# Interface edits in a minibinder against a cytochrome P450

Target, a cytochrome P450 sequence from leotiomyceta: MKWALTQEIPPCKDKWVSVLGFDTVVKLVVHDFARISVASLERNKEWMEIQRMFPENVFRVAIQMRVIPPYLKHISSYLMPASWAVSRNLHNAQRLITPIVEERRRMETVNDPDYKPPNDFLQWLMDEAWNERDGQPAELVHRLLVLALASVHTTSMTATQVLYNIIAHPEYLEPLREEILQALKEDGGWQKTTLTKMRKLDSFMKESQRLNGPSLIGFKRAAMEDITLSDGTVLPKGVHMVVPVVPISLESVTPDPGVFQGFRFYYERQKPGQSNLHQFAMTDKNNMHFGHGKYSCPGRFFAAHAIKILIAHLILNYDFKFPEGKSRPGNLLAHEYCFPDPTAHILVKERDSPWSI

Starting binder, 86 residues: GDDDNRYGLYIIVVLNDDRKIVDVIFIGKKVHPIFADQYVQATLVMLEEFGAKENLSPEKKAKVIEMLKKYFGDHPRYDELVALLQ

Predicted complex (target, then binder):
């Protein structure tokens, strides 16, 4: 992450520098995803290019298929340049990842007591594989690319909102810094457990998503049985439903739903028997930003990790403020998404005592 | 106690097998002002994307317009919502 900061944030050691808030975060999230997904490919330009291009090529295939007559769609998929680009992205990703998987398995097989498995998502996928099919390099690569497709922009939208809320609610800044520093000290640096210790930051992220979530529409499901609504209306088995995400959880059960309370979910987790509830990545009937049940967002744990790492590095190494005469930037509501205003600037300055230089 | 809470509105868009809108159901109390713009934007997208103008019966359109006026009649974009039904 530190190298990414030097690449994407202008020199600001002795002065406040203006940057585009959302654009800067997007650039950092791409670096962050490369680091979290496969540690040895952190600065690999080909890996980052694959992550940037794969979503675009998939989108191109989807658009092109819409203009092809249904009776030709079967054949024309073999002839589209975008389909070939998707296949090339998959092949090149597999070429990069397969040797890494094979080497990690070799080290694990010999039981070298000095070997420490990398703390990245590839390793977590390898450890979670139930059988040899799920552990195949091609399957692992496919899962990694699907996560990139699903999450980079929505993670960037969420991370930007978190940063803006920290700037807008400065009373949370030092408690967040203290928690991050304590977690890093206890683990002796970044470990897979370090992020789970950042409970205040986790709550702050969940509250930011509650008020400024990236998607406005959710719960795209078919009814598996007749559903009787509270007004007596019956939705027949088999109908499809779409519901706005915002109204479900926030107005009826959340105290002071219009007020930002950064540690709202942190205090709920302090209650007896609730320490494993209310996490940013957890879903329930009252918070459906990632869906609910077996149809919940598969990339939610990546988003939680990426945002925590990014925000931690940002607030430990920089001070931020809104430009003179400006307050928290508004949002751009475009189609089903809530974007941070892409034209909004923030001011950044390097702290006098940056973490772990 | 009583769970008639001060806020809370569900807007449920019901689709057929062809993903065309067949009903819009409103369940709830009132909309917190801070979320009004998000509700309106989400509703505009759903009505347009799923073809409310072409696929809702005149009876359903009239009921949906009645409910839109109830919850969003004072909203600056109310006329845009109604236009998607006419």
């Amino acid at each position: 992450m530190k190298w990414a900061l030097t690449q994407e944030i202008p020199p600001c050691k002795d002065k406040w520098v203006s940057v585009l808030g959302f654009d800067t975060v997007v650039k950092l999230v791409v670096h962050d995803f490369a680091r979290i997904s496969v540690a040895s490919l952190e600065r690999n330009k080909e890996w980052m290019e694959i992550q940037r291009m794969f979503p675009e090529n998939v989108f191109r295939v989807a658009i092109q298929m819409r203009v092809i007559p249904p009776y030709l769609k079967h054949i024309s998929s073999y002839l589209m340049p975008a389909s070939w680009a998707v296949s090339r992205n998959l092949h090149n990703a597999q070429r990069l990842i397969t040797p890494i998987v094979e080497e990690r398995r070799r080290m694990e097989t010999v039981n070298d007591p000095d070997y420490k498995p990398p703390n990245d998502f590839l390793q977590w996928l390898m450890d979670e594989a139930w059988n040899e099919r799920d552990g195949q390099p091609a399957e692992l690569v496919h899962r990694l690319l699907v996560l990139a497709l699903a999450s980079v922009h929505t993670t960037s939208m969420t991370a930007t909102q978190v940063l803006y809320n920290i700037i807008a609610h400065p009373e949370y800044l030092e408690p967040l810094r203290e928690e991050i520093l304590q977690a890093l000290k206890e683990d002796g640096g970044w470990q897979k457990t370090t992020l789970t210790k950042m409970r205040k930051l986790d709550s702050f992220m969940k509250e930011s998503q509650r008020l400024n979530g990236p998607s406005l529409i959710g719960f795209k499901r078919a009814a598996m049985e007749d559903i009787t609504l509270s007004d007596g209306t019956v939705l027949p088995k088999g109908v499809h439903m779409v519901v706005p995400v915002v109204p479900i959880s926030l107005e009826s059960v959340t105290p002071d739903p219009g007020v930002f309370q950064g540690f709202r979910f942190y205090y709920e987790r302090q209650k007896p028997g609730q320490s494993n509830l209310h996490q940013f990545a957890m879903t329930d009937k009252n918070n459906m930003h990632f869906g609910h049940g077996k149809y919940s967002c598969p990339g939610r744990f990546f988003a939680a990790h990426a945002i925590k790492i990014l925000i931690a590095h940002l607030i430990l190494n920089y001070d931020f403020k809104f430009p003179e005469g400006k307050s928290r930037p508004g949002n751009l509501l475009a189609h089903e998404y809530c974007f941070p205003d892409p034209t909004a600037h923030i001011l950044v300055k390097e702290r006098d005592s940056p973490w772990s230089i | 106690g009583d769970d008639d809470n001060r806020y809370g509105l569900y807007i449920i868009v019901v689709l057929n097998d062809d993903r065309k809108i067949v009903d819009v159901i409103f369940i709830g109390k009132k909309v917190h002002p801070i979320f009004a713009d998000q509700y309106v934007q989400a509703t505009l997208v759903m009505l347009e994307e799923f073809g409310a103008k072409e696929n809702l019966s005149p009876e359903k359109k009239a009921k949906v317009i009645e409910m839109l006026k109830k919850y969003f009649g004072d909203h600056p974009r109310y006329d845009e919502l109604v236009a998607l039904l006419q």

The site centred on a target strand, V239 to P244, which paired with the binder's first strand. The binder's second helix lay against target L216, I217 and L333 to E336. All structures and binding effects were computed, and are plausible estimates rather than measurements.

Each mutant was compared with the reference, the best design up to that point. Residues numbered above 200 are the target's; the rest are the binder's unless stated otherwise.

## The first strand and second helix

The first mutant was I11Y+E49R. I11 rested on P244, while E49 grazed H335. With these edits, the binder was expected to bind more tightly, and it became the reference. Y11 stayed on P244 and R49 formed a salt bridge with E336. Replacing an acid with a base near that glutamate plausibly helped, although neither edit was tested alone.

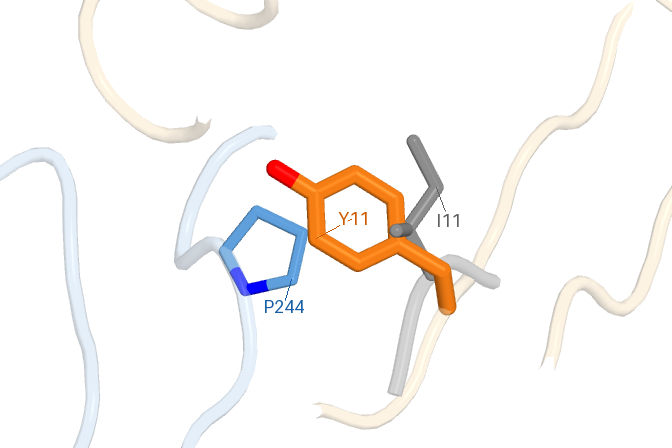
I11Y beside target P244, with the old side chain gray, the new one orange and the target blue. Throughout, dashed lines are the polar contacts of just the one model drawn; the discussion ignores those that don't recur across predictions.

Q41L replaced a helix glutamine that lay against L216 and L333 and hydrogen-bonded to the H335 backbone. The edit was predicted to be very harmful to binding. The mutant could not be placed reliably on the target. Leucine cannot form that hydrogen bond, which may have anchored the helix.

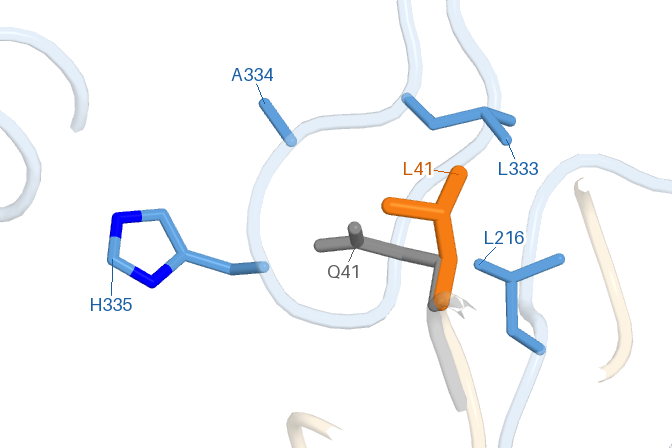
Q41L overlaid on the earlier design's pose, with target L216, L333, A334 and H335.

Q38V, one turn away, replaced a glutamine that touched L216 and hydrogen-bonded to the L211 backbone. Following this edit, the target was predicted to be bound less well than by the reference. No dependable binding arrangement emerged. Valine's short reach and poor fit to helices were possible causes.

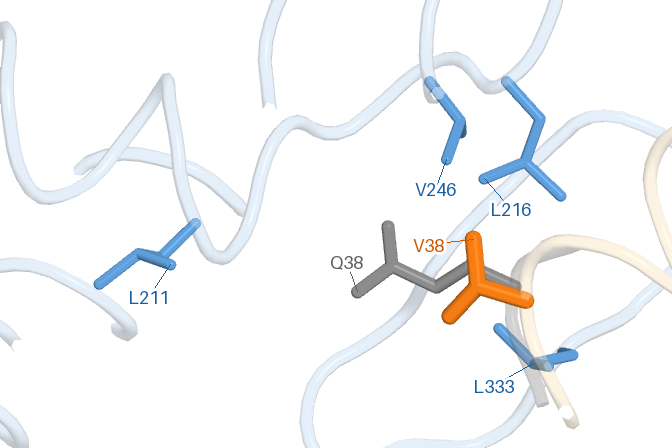
Q38V with target L211, L216, V246 and L333.

## The loop after the first strand, and the first helix

D17Y altered a loop residue that only brushed G238 and H240. Affinity was predicted to stay about the same, and the edit was not kept. Y17 leaned on H240, but this added contact apparently contributed little.

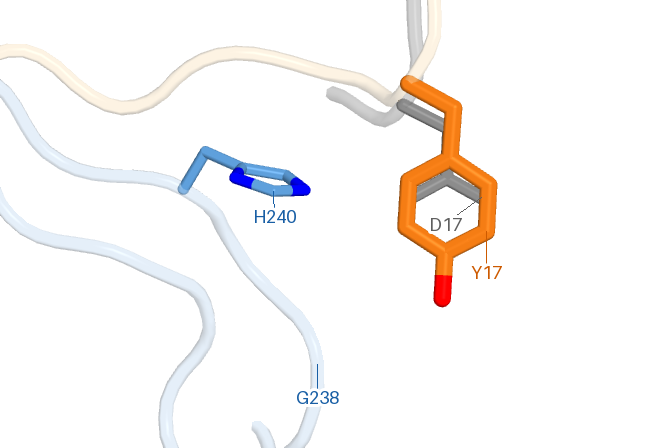
D17Y with target G238 and H240.

R6D reversed a charge in the first helix, where R6 had no lasting target contact. The mutant was modelled to bind much as before, and the reference stood. D6 also stayed clear of the target, which probably explained the tolerance.

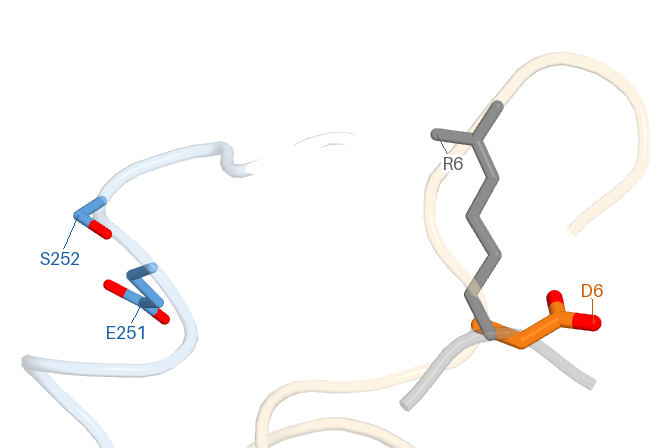
R6D with target E251 and S252.

## The paired strand and the loop before the second helix

I12Y enlarged a strand residue that sat on L229 and M241. Once tyrosine was in place, the binder was predicted to hold the target more tightly, and the edit was carried forward. Y12 kept both contacts and reached L235, suggesting that the ring covered this hydrophobic patch more fully.

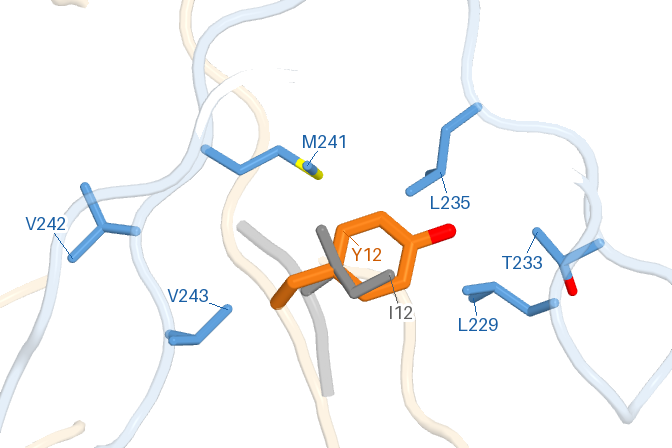
I12Y with target L229, T233, L235 and M241 to V243.

I34K changed a loop residue lying against G258. With lysine there, tighter binding was expected, and this mutant became the reference. K34 only skimmed G258; elsewhere, H32 gained L250 and Y12 gained V243. A flexible, charged side chain may have suited a partly exposed position. Q38 lost its hydrogen bond to L211, so that bond seemed dispensable.

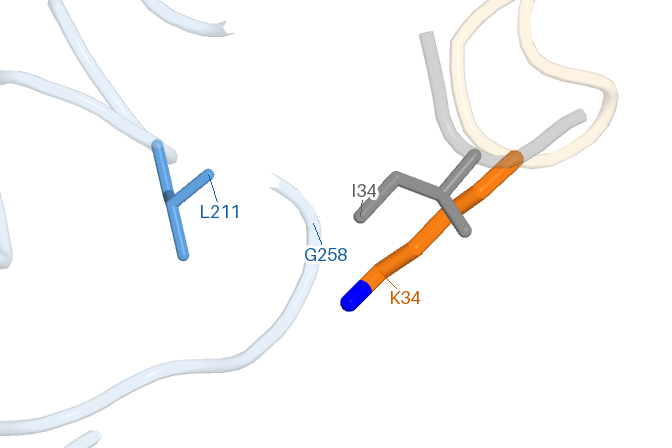
I34K with target L211 and G258.

Y11I+K34V replaced the tyrosine on P244 and the lysine skimming G258. The pair was computed to be harmful to binding and was dropped. I11 still met P244 and V34 settled against G258, but H32 lost L250. The result was consistent with a preference for Y11, K34 or both, without separating them.

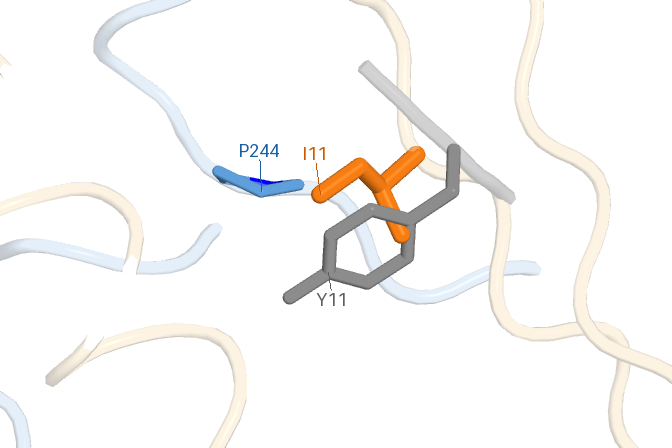
Y11I with target P244.

L15D changed a strand residue whose backbone hydrogen-bonded to that of H240 and whose side chain covered H240 and V242. Following the edit, the target was predicted to be bound far worse than by the reference. D15 made no stable contact, and the binder shifted. Aspartate is charged and a poor strand former, so it probably disrupted both packing and pairing.

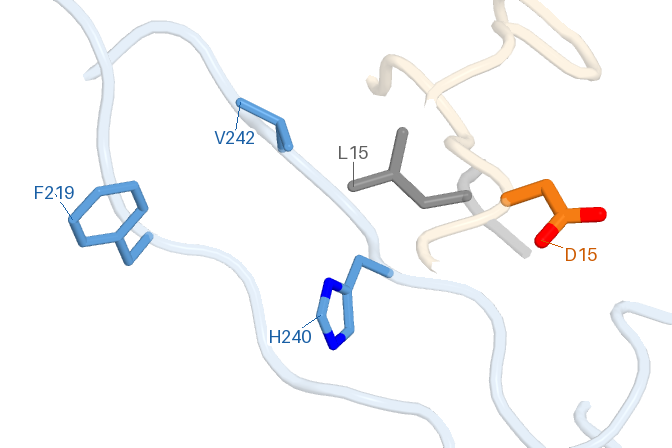
L15D with target F219, H240 and V242.

L15V put a smaller hydrophobic residue in place of the same leucine on H240 and V242. Predicted affinity decreased, though less than with aspartate, and L15 was retained. V15 preserved the backbone hydrogen bond but lost the side-chain packing, implying that leucine's reach mattered in addition to strand pairing.

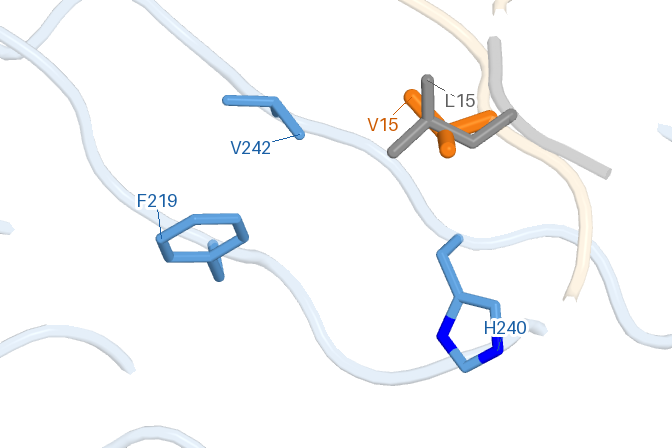
L15V with target F219, H240 and V242.

## The end of the second helix

R49Q+F50T replaced the arginine paired with E336 and the phenylalanine resting on F219 and V242. With both in place, the binder was modelled to bind far more loosely, and neither was kept. Q49 made only glancing contact with K220, H335 and E336, while T50 made none that persisted. Losing the salt bridge, the aromatic packing or both could have been responsible.

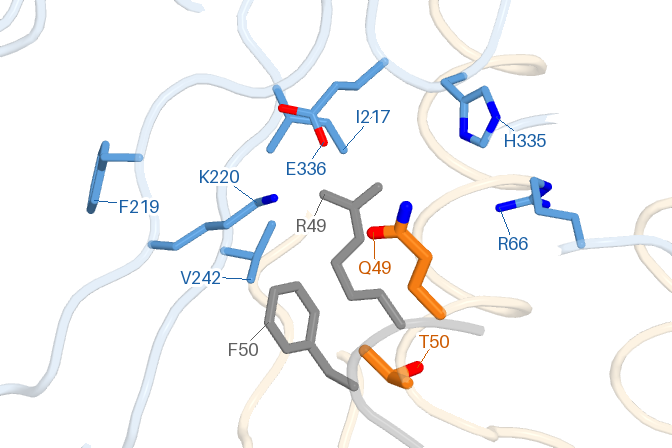
R49Q+F50T with target R66, I217, F219, K220, V242, H335 and E336.

D17E+R49D changed the loop aspartate brushing H240 and the arginine bridging to E336. With these edits, the binder was expected to bind less tightly, leaving the reference unchanged. E17 found no steady partner. D49 formed a salt bridge with target R66 and a hydrogen bond with H335, but sat close to E336. Repulsion between the acids may have outweighed the new bonds, although D17E could have contributed.

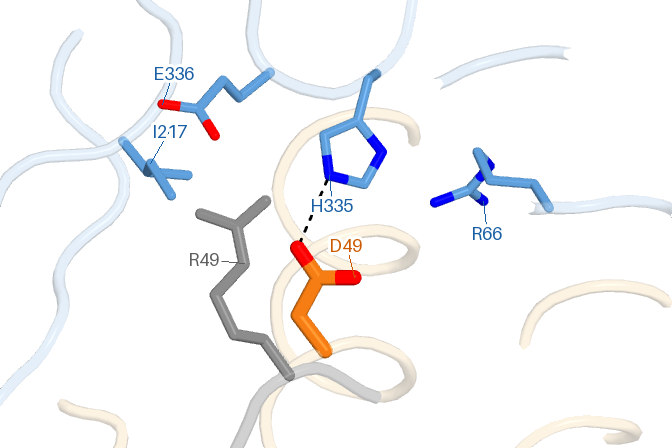
R49D with target R66, I217, H335 and E336.

## The flanks of the first strand and the middle of the second helix

Y10F removed the hydroxyl from a strand tyrosine that contacted P247 and E251. The edit was predicted to harm binding and was set aside. F10 met V243 and I248 instead, while H32 and F35 both lost L250. A polar group on the ring may have helped position it near E251.

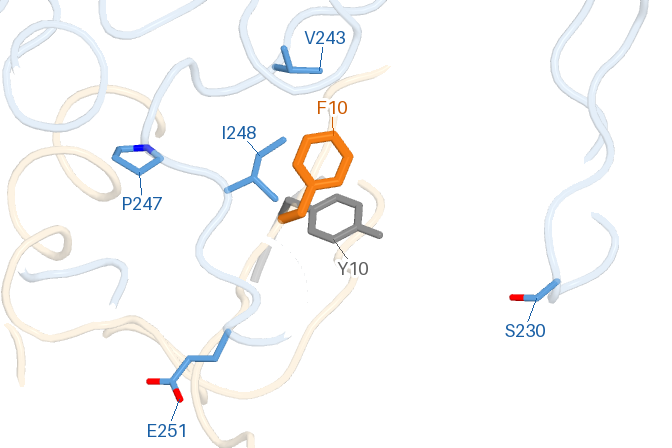
Y10F with target S230, V243, P247, I248 and E251.

Y10W+R19F replaced that same tyrosine on P247 and E251, along with a loop arginine lacking steady contacts. Following these edits, the target was predicted to be bound better than by the reference, and both were adopted. W10 only grazed P247, whereas F19 lay against H240. The new aromatic contact offered a possible explanation, but the two contributions were not separated.

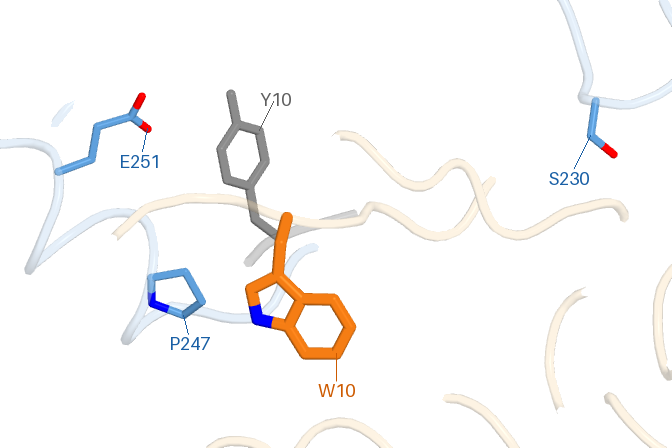
Y10W with target S230, P247 and E251.

T43L changed a helix residue with no persistent target contact. Computed affinity increased, and the edit was kept. L43 did not engage the target either, though W10 gained V243 and I248. Direct contacts did not explain the gain; leucine may have stabilized the helix or the binder's own packing.

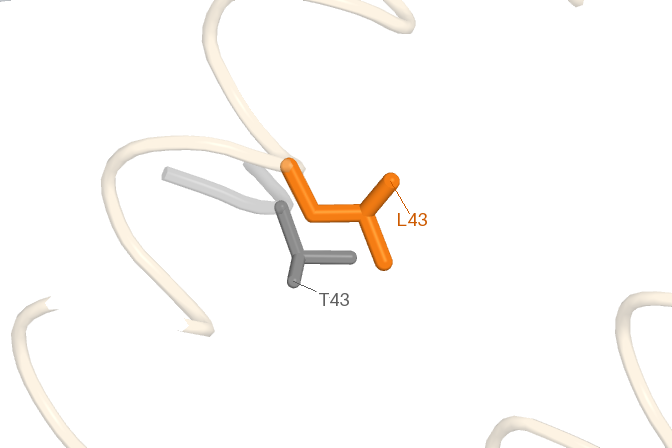
T43L, with no target residue near enough to be drawn.

## The whole interface

The best design carried Y10W+I11Y+I12Y+R19F+I34K+T43L+E49R. It was predicted to bind far better than the starting binder, with a confidently modelled interface.

Final binder: GDDDNRYGLWYYVVLNDDFKIVDVIFIGKKVHPKFADQYVQALLVMLERFGAKENLSPEKKAKVIEMLKKYFGDHPRYDELVALLQ

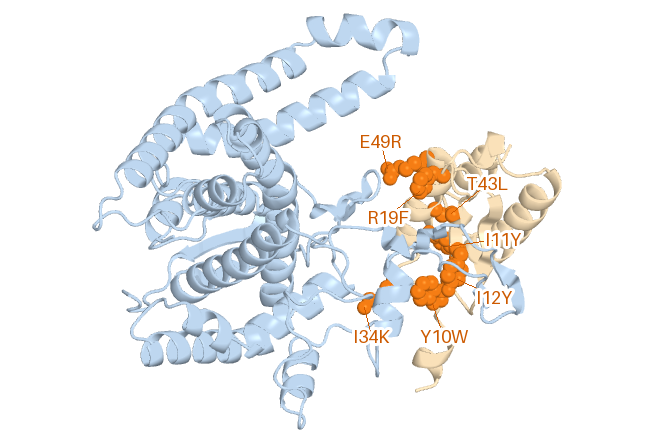
The final complex, with the target pale blue, the binder pale orange and side chains that differ from the start as orange spheres.

The predictions favored a binder strand paired through V13 and L15 with target V242 and H240. Position 15 did best with leucine's hydrophobic reach, and position 12 with tyrosine over the L229 patch. Along the second helix, they favored glutamine at 38 and especially at 41, which bonded to the H335 backbone, together with R49 opposite E336 and F50 against V242. Lysine at 34 and leucine at 43 helped despite little or no direct contact when introduced. Support for W10, Y11, F19, R49 and F50 came only from combined edits.

The predictions argued against shortening or charging L15, substituting valine at 38 or leucine at 41, and using phenylalanine at 10. They also disfavored mutants that placed an acid beside E336 or removed R49 and F50 together.